# A nanobody interface with a BrnT family toxin

The site considered here, on a bacterial toxin of the BrnT family, posed a problem of mixed chemistry. Nonpolar side chains on its strands lay beside a charged helix and loops offering acidic groups and backbone hydrogen-bonding partners. A binder had to cover the nonpolar surface while compensating any polar groups that it deprived of water. All structures and outcomes described here were computed with a structural model and remain plausible but untested predictions.

Target sequence: MLFDWDEEKAKSNQAKHNVSFDEASSVFDDPLFLTFADPEHSLQERRFIIMGESAQGRLLVVAYTDRAETTRLISARLATRKERKAYESDL

Starting nanobody sequence: EVQLVESGGGVVQPGGSLRLSCAASGFTISDYPMYWYRQAAGIERELIAYINMNGYTKYVDSVKGRFTISRDNSENTMYLQMNSLRAEDTGLYYCARADFGLDKETGEIVKSFHWGQGTLVTVSS

Here is the predicted structure of the unmutated complex.
């Protein structure tokens, strides 16, 4: 899987959330990842959300869109406590 | 519209077997985490098994080794093979699709379920 992103968005995301897009890309290797379409109003590209554990062992929530040959990362942040509960398959 | 229809429940003696089916329509079952729950009289629904989009499966200890969850993507159907049935397995069995979305106010990921109507399993001598 090939990734790309806007470098200025990556810098601002790192400053705001303390998550690099390199780390965010590793979430796609979590065999237990959860993904769904974000029904955000967009006339050009559909946006998706993935939640999963990064290679650094952090649970992340990553926004992305599909391009023809790449996955474009838009934003990434740590999951909240409530989101971790939803990620875990307990009741 | 999303529908889940369970079938295959019935009356069976202890030690017997049943195979439950969950026919899905309005969505592709391999695109969502899918679950089997059961509800005995007077008790809340309890998770018994699930299968993730990647085919990873998990079972609660009380059914591990006796129950097998599977799916047939060409039939858009999930199954629960139940072997070595016991009286405590009696209950109403539900399949469920997990839905994930964003909370409109907080932006946090939330999980909810679409449920079937259930199929009754009675294990009695």
């Amino acid at each position: 899987m090939l990734f790309d992103w806007d470098e200025e968005k990556a810098k601002s995301n790192q400053a705001k959330h303390n998550v690099s897009f390199d780390e965010a890309s590793s979430v796609f290797d979590d065999p237990l990842f959860l993904t769904f379409a974000d029904p955000e109003h967009s006339l050009q590209e559909r946006r998706f959300i993935i939640m999963g554990e990064s290679a650094q062992g952090r649970l992340l929530v990553v926004a992305y869109t599909d391009r023809a040959e790449t996955t474009r990362l838009i934003s990434a942040r740590l999951a909240t406590r409530k989101e971790r509960k939803a990620y875990e398959s307990d009741l | 519209e999303v529908q889940l229809v369970e079938s295959g429940g019935g009356v069976v003696q202890p030690g017997g077997s049943l195979r439950l089916s969950c026919a899905a329509s309005g969505f592709t079952i391999s695109d969502y985490p899918m679950y089997w729950y059961r509800q005995a009289a007077g008790i809340e629904r309890e998770l018994i098994a699930y299968i993730n989009m990647n085919g990873y499966t998990k079972y609660v200890d009380s059914v591990k080794g006796r129950f097998t969850i599977s799916r047939d993507n060409s039939e858009n159907t999930m199954y629960l093979q139940m072997n070595s049935l016991r009286a405590e397995d009696t209950g109403l069995y539900y399949c469920a699709r997990a839905d994930f979305g964003l909370d409109k106010e907080t932006g946090e990921i939330v999980k909810s379920f679409h449920w079937g109507q259930g199929t009754l399993v009675t294990v009695s001598s």

Numbering runs sequentially along each chain and follows no antibody scheme. In the starting model, the binder's CDR3 loop placed Phe100, Leu102 and Ile109 around target Phe36, while CDR2 met the target loop containing Pro31 and Leu32. Framework residues Tyr37 and Leu47 rested against the target's terminal Leu91. Each binder variant was compared with the parent sequence, meaning the best design at that point.

## CDR3 and CDR2 along the target's strands

The first substitution was Glu108 to Met, in CDR3. The glutamate had formed a hydrogen bond with target Thr80 and lain against both Thr80 and Glu83. The variant showed reduced predicted binding to the target, and no reliable pose emerged. Methionine offers similar reach without a carboxylate, so loss of the hydrogen bond was a plausible cause.

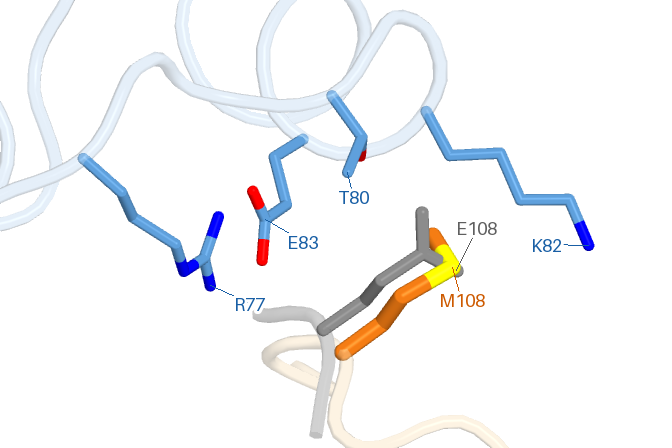
Glu108 to Met, with the old side chain in gray, the new one in orange, and target Arg77, Thr80, Lys82 and Glu83 in blue. The close-ups each come from a single predicted structure, whose polar contacts are dashed; a bond that most other predictions lack is treated as absent in the text.

Leu102 to Thr altered a CDR3 residue that had covered target Phe36 and Ile49. Predicted binding deteriorated versus the parent sequence, and the binder's placement became uncertain. The shorter, more polar threonine probably covered this hydrophobic pair less well.

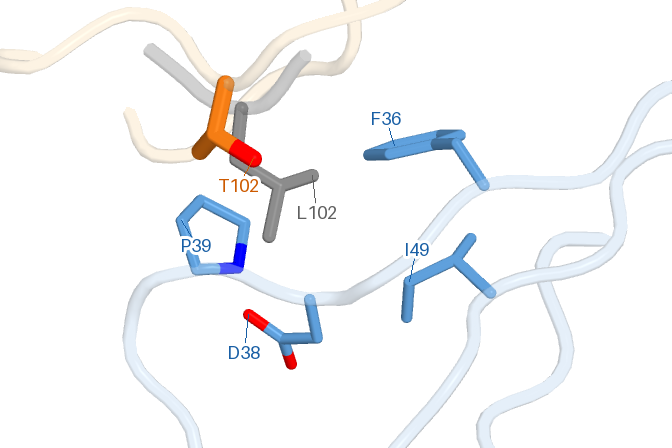
Leu102 to Thr, with target Phe36, Asp38, Pro39 and Ile49.

In CDR2, Asn52 to Ile replaced a residue that only grazed target Pro31, Leu32 and Phe33. The substitution greatly worsened modelled binding. With no dependable pose the cause remained unclear, although a branched, nonpolar side chain may have been hard to accommodate beside the target's backbone.

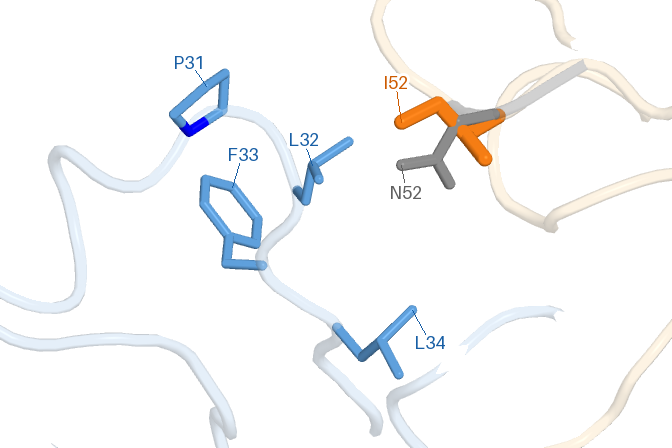
Asn52 to Ile, laid onto the parent's pose, with target Pro31, Leu32, Phe33 and Leu34.

Binder Ile109, in CDR3, sat among target Phe36, Met51, Val61 and Glu83, and its backbone formed a hydrogen bond with Glu83. The Ile109 to Leu variant was expected to bind far less tightly than the parent sequence, and it could not be placed with confidence. Because the two residues are isomers, the result suggested that this pocket was sensitive to where the side chain branched.

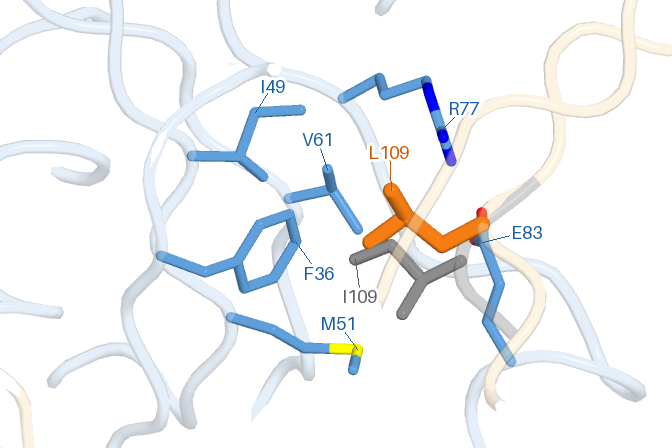
Ile109 to Leu, with target Phe36, Ile49, Met51, Val61, Arg77 and Glu83.

Gly101 to Ala, Leu102 to Asp and Glu108 to Gly were combined in CDR3. On the target, the glycine had brushed Phe36, the leucine had covered Phe36 and Ile49, and the glutamate had engaged Thr80 and Glu83. This variant showed sharply reduced predicted binding and no trustworthy pose. Losses of nonpolar contact and a hydrogen bond may both have contributed, but the substitutions could not be judged separately.

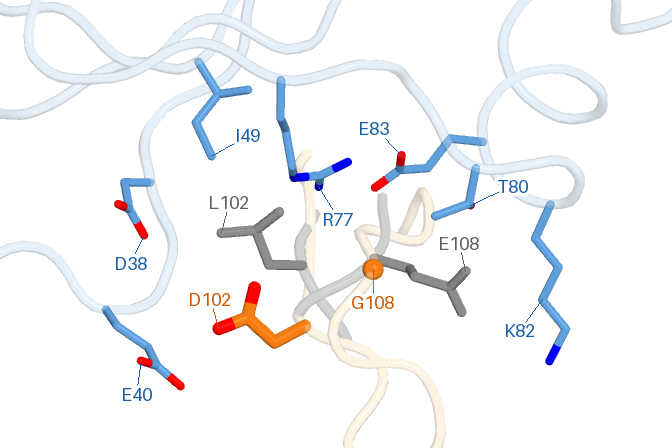
Glu108 to Gly and Leu102 to Asp, with target Asp38, Glu40, Ile49, Arg77, Thr80, Lys82 and Glu83.

Leu102 to Glu put a carboxylate where leucine had met target Phe36 and Ile49. Computed binding fell below that of the parent sequence, and the geometry was unresolved. A negative charge probably suited neither the nonpolar patch nor the target's nearby Asp38 and Glu40.

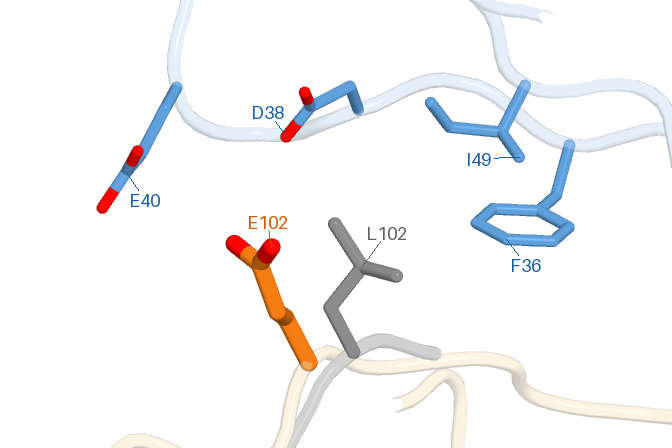
Leu102 to Glu, with target Phe36, Asp38, Glu40 and Ile49.

Lys58 to Gly removed a CDR2 side chain that had no persistent contact with the target. It left predicted binding about the same and was not retained. Glycine likewise found no steady partner, consistent with a dispensable side chain in this parent, although binder Tyr37 gained a hydrogen bond to target Asp90.

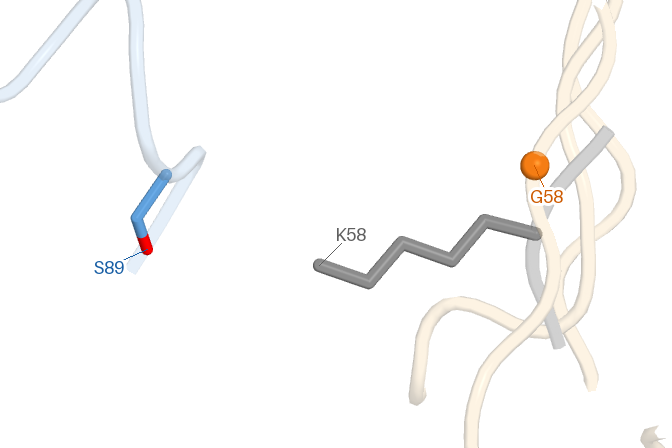
Lys58 to Gly, with target Ser89.

Glu108 to Arg reversed the charge of the residue lying against target Thr80 and Glu83. The variant was expected to bind less tightly than the parent sequence, which therefore remained the starting design. No convincing pose was obtained. Arginine probably could not reproduce the hydrogen bond to Thr80, and it may have been repelled by target Arg77 and Lys82.

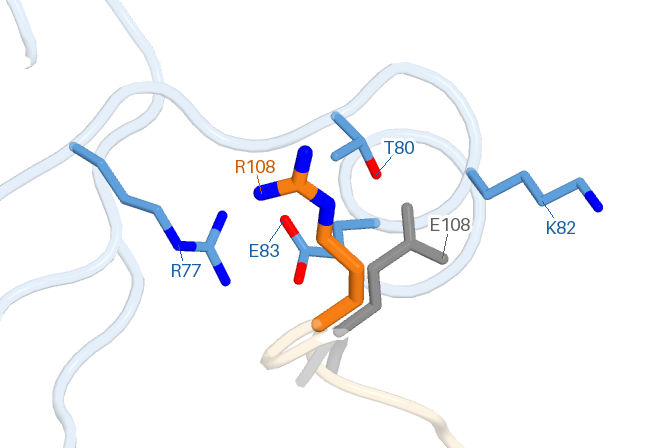
Glu108 to Arg, with target Arg77, Thr80, Lys82 and Glu83.

## The Thr35 strand, the acidic loop and the target's tail

Met53 to Gln changed a CDR2 residue that made only glancing contact with target Phe33, Leu34 and Thr35. The variant showed improved predicted binding and became the parent sequence. Gln53 formed a hydrogen bond with the backbone of Thr35, while binder Tyr50 and Asn54 settled against target Leu91 and Phe33, respectively. An amide of roughly methionine's length apparently turned a loose approach into a specific interaction with the strand.

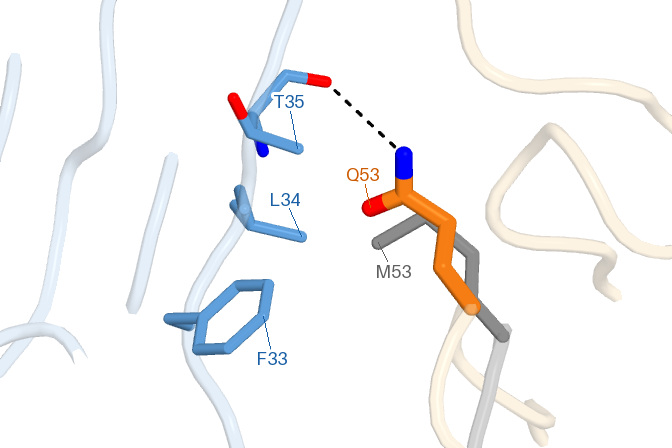
Met53 to Gln, with target Phe33, Leu34 and Thr35.

Leu102 to Trp enlarged the side chain over target Phe36 and Ile49. Modelled binding held steady, and the parent sequence was kept. The indole formed a hydrogen bond with target Asp38 and lay against Asp38, Glu40 and Ile49. Binder Lys111 gained a hydrogen bond to target Ser89, but the backbone of binder Gly107 lost its bond to target Arg77, so gains and losses may have cancelled.

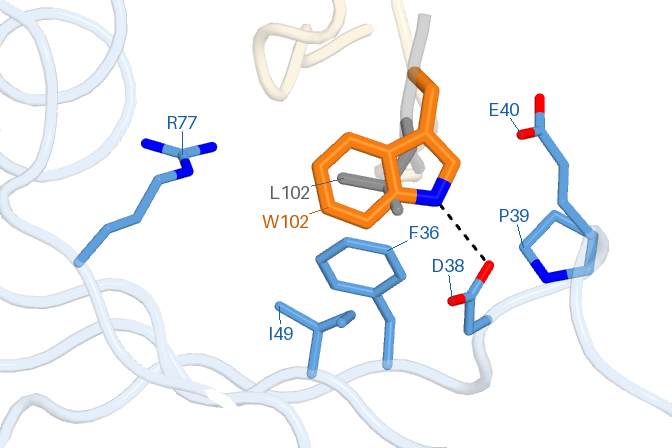
Leu102 to Trp, with target Phe36, Asp38, Pro39, Glu40, Ile49 and Arg77.

Lys111 to Arg preserved the charge of a CDR3 residue that, in this parent, only skimmed target Ala86. It made little difference to predicted binding and was not adopted. The arginine lightly touched target Ala86 and Ser89, probably too loosely to matter. A new salt bridge between binder Lys104 and target Glu40 brought no evident benefit.

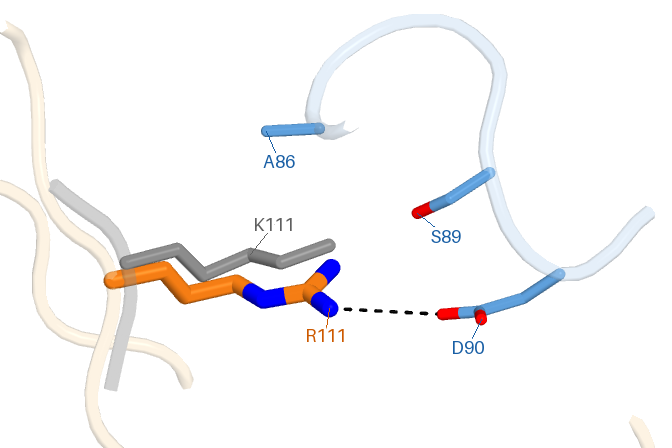
Lys111 to Arg, with target Ala86, Ser89 and Asp90.

Binder Tyr59, in CDR2, had marginal contact with target Leu91. The Tyr59 to Leu variant was expected to bind about as well as the parent sequence, which stayed in place. Leucine touched Leu91 just as faintly, suggesting that the aromatic ring had added little to the interface.

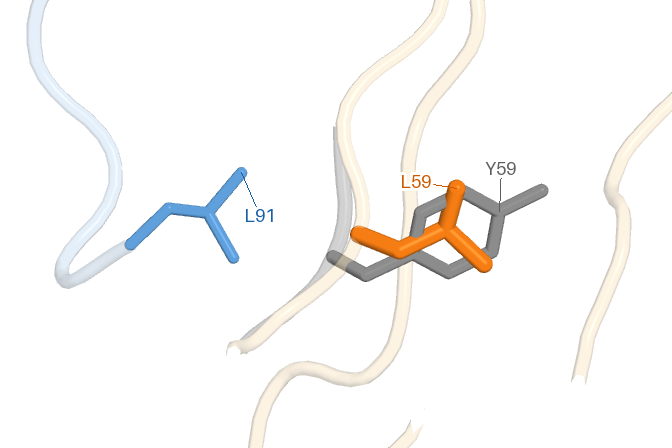
Tyr59 to Leu, with target Leu91.

Tyr50 to Gln, in CDR2, was then combined with Leu102 to Trp and Lys111 to Arg. On the target, the tyrosine had rested on Leu91, the leucine had covered Phe36 and Ile49, and the lysine had grazed Ala86. The variant showed improved predicted binding, and all three substitutions were carried forward.

Gln50 kept the contact with Leu91 and added a hydrogen bond to target Ser89. Trp102 bonded to target Asp38 while lying against Asp38, Pro39 and Ile49, and Arg111 bonded to the backbone of Ala86. Binder Lys58 also gained a hydrogen bond to Ser89, and binder Asp103 formed a salt bridge with target Lys82. The contacts of binder Asn54 with target Phe33 and binder Gly107 with target Arg77 were lost. Since the two CDR3 substitutions had been neutral singly, the gain could have come from Gln50 or from the combination, but Gln50 was never tested alone.

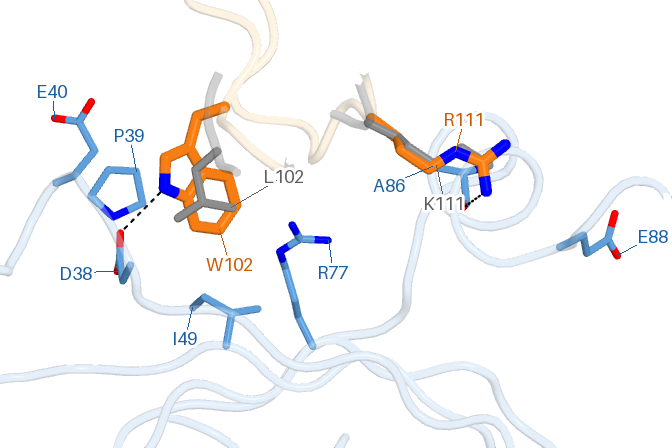
Leu102 to Trp and Lys111 to Arg, with target Asp38, Pro39, Glu40, Ile49, Arg77, Ala86 and Glu88.

## The pocket beside Glu83 and the Pro31 loop

Ile109 to Ser placed a small hydroxyl-bearing side chain where isoleucine had contacted target Phe36, Met51, Val61 and Glu83. Predicted binding deteriorated markedly versus the parent sequence, with no well-defined pose. Serine presumably left much of the hydrophobic pocket unfilled.

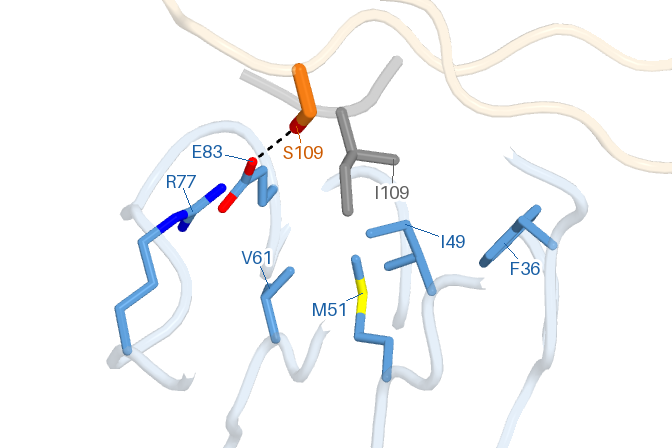
Ile109 to Ser, with target Phe36, Ile49, Met51, Val61, Arg77 and Glu83.

Glu108 to Ser shortened a residue that bonded to target Thr80 and now lay against Thr80, Lys82 and Glu83. This substitution worsened computed binding. Serine kept only the contact with Glu83. Together with the methionine and arginine variants, this suggested a need for both the reach and the carboxylate of glutamate.

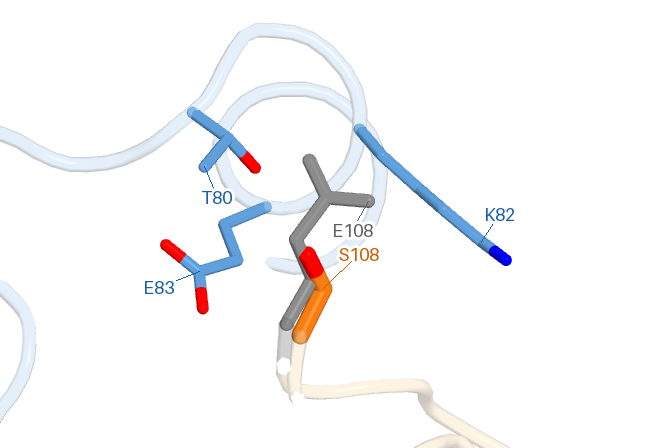
Glu108 to Ser, with target Thr80, Lys82 and Glu83.

Ile109 to Trp introduced an aromatic side chain at the pocket formed by target Phe36, Met51, Val61 and Glu83. The variant was expected to bind less tightly than the parent sequence. Tryptophan kept the backbone bond to Glu83 but lay against target Phe36, Asp38 and Ile49, leaving Met51 and Val61. Binder Trp102 lost its interactions with target Asp38 and Pro39, so the new ring may have been too large for the pocket and intruded on its neighbor. New contacts from binder Asn54 and Val110 to target Phe33 and Lys82, respectively, did not compensate.

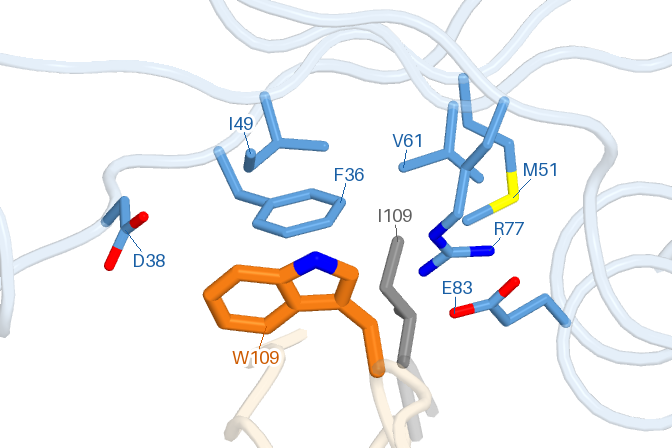
Ile109 to Trp, with target Phe36, Asp38, Ile49, Met51, Val61, Arg77 and Glu83.

Asn52 to Ser shortened the CDR2 residue that lightly touched target Pro31, Leu32 and Phe33. The variant showed improved predicted binding and was retained. Ser52 formed a hydrogen bond with the backbone of Pro31, and binder Gln53 gained contact with target Leu34. Binder Lys58 lost its bond to target Ser89, and binder Trp102 its contact with target Pro39. Read alongside the isoleucine variant, this suggested that a small hydrogen-bond donor suited the position.

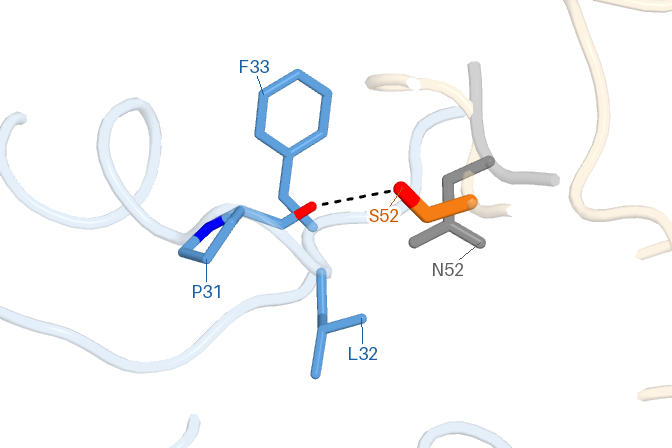
Asn52 to Ser, with target Pro31, Leu32 and Phe33.

## The interface as a whole

This last variant was the best overall, with predicted binding far better than that of the starting design. It carried Tyr50 to Gln, Asn52 to Ser, Met53 to Gln, Leu102 to Trp and Lys111 to Arg.

Final nanobody sequence: EVQLVESGGGVVQPGGSLRLSCAASGFTISDYPMYWYRQAAGIERELIAQISQNGYTKYVDSVKGRFTISRDNSENTMYLQMNSLRAEDTGLYYCARADFGWDKETGEIVRSFHWGQGTLVTVSS

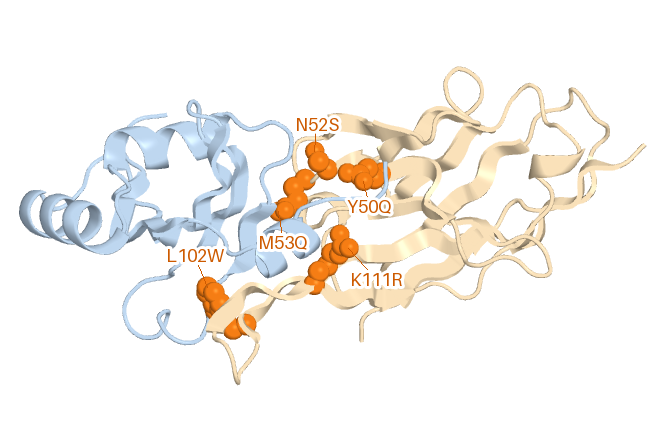
The final complex, with the target in pale blue, the binder in pale orange and side chains that differ from the start as orange spheres.

The predictions favored a nonpolar CDR3 core around target Phe36. Binder position 109 preferred isoleucine, which reached target Met51 and Val61, while position 102 accepted a substantial hydrophobic residue, either leucine or tryptophan. Binder Phe100 completed this core but was never varied. Beside it, glutamate was favored at position 108 as the partner of target Thr80.

Around the core, the predictions favored polar side chains able to bond to the target's backbone, notably binder Ser52 with target Pro31 and binder Gln53 with target Thr35. Binder Gln50 and Arg111 added hydrogen bonds near the target's tail, although a benefit was seen only in combination with Trp102. Positions 58 and 59 tolerated the substitutions tried. The models argued against reshaping or resizing Ile109, replacing Glu108, placing a small polar or acidic residue at 102, or putting a branched hydrophobic residue at 52.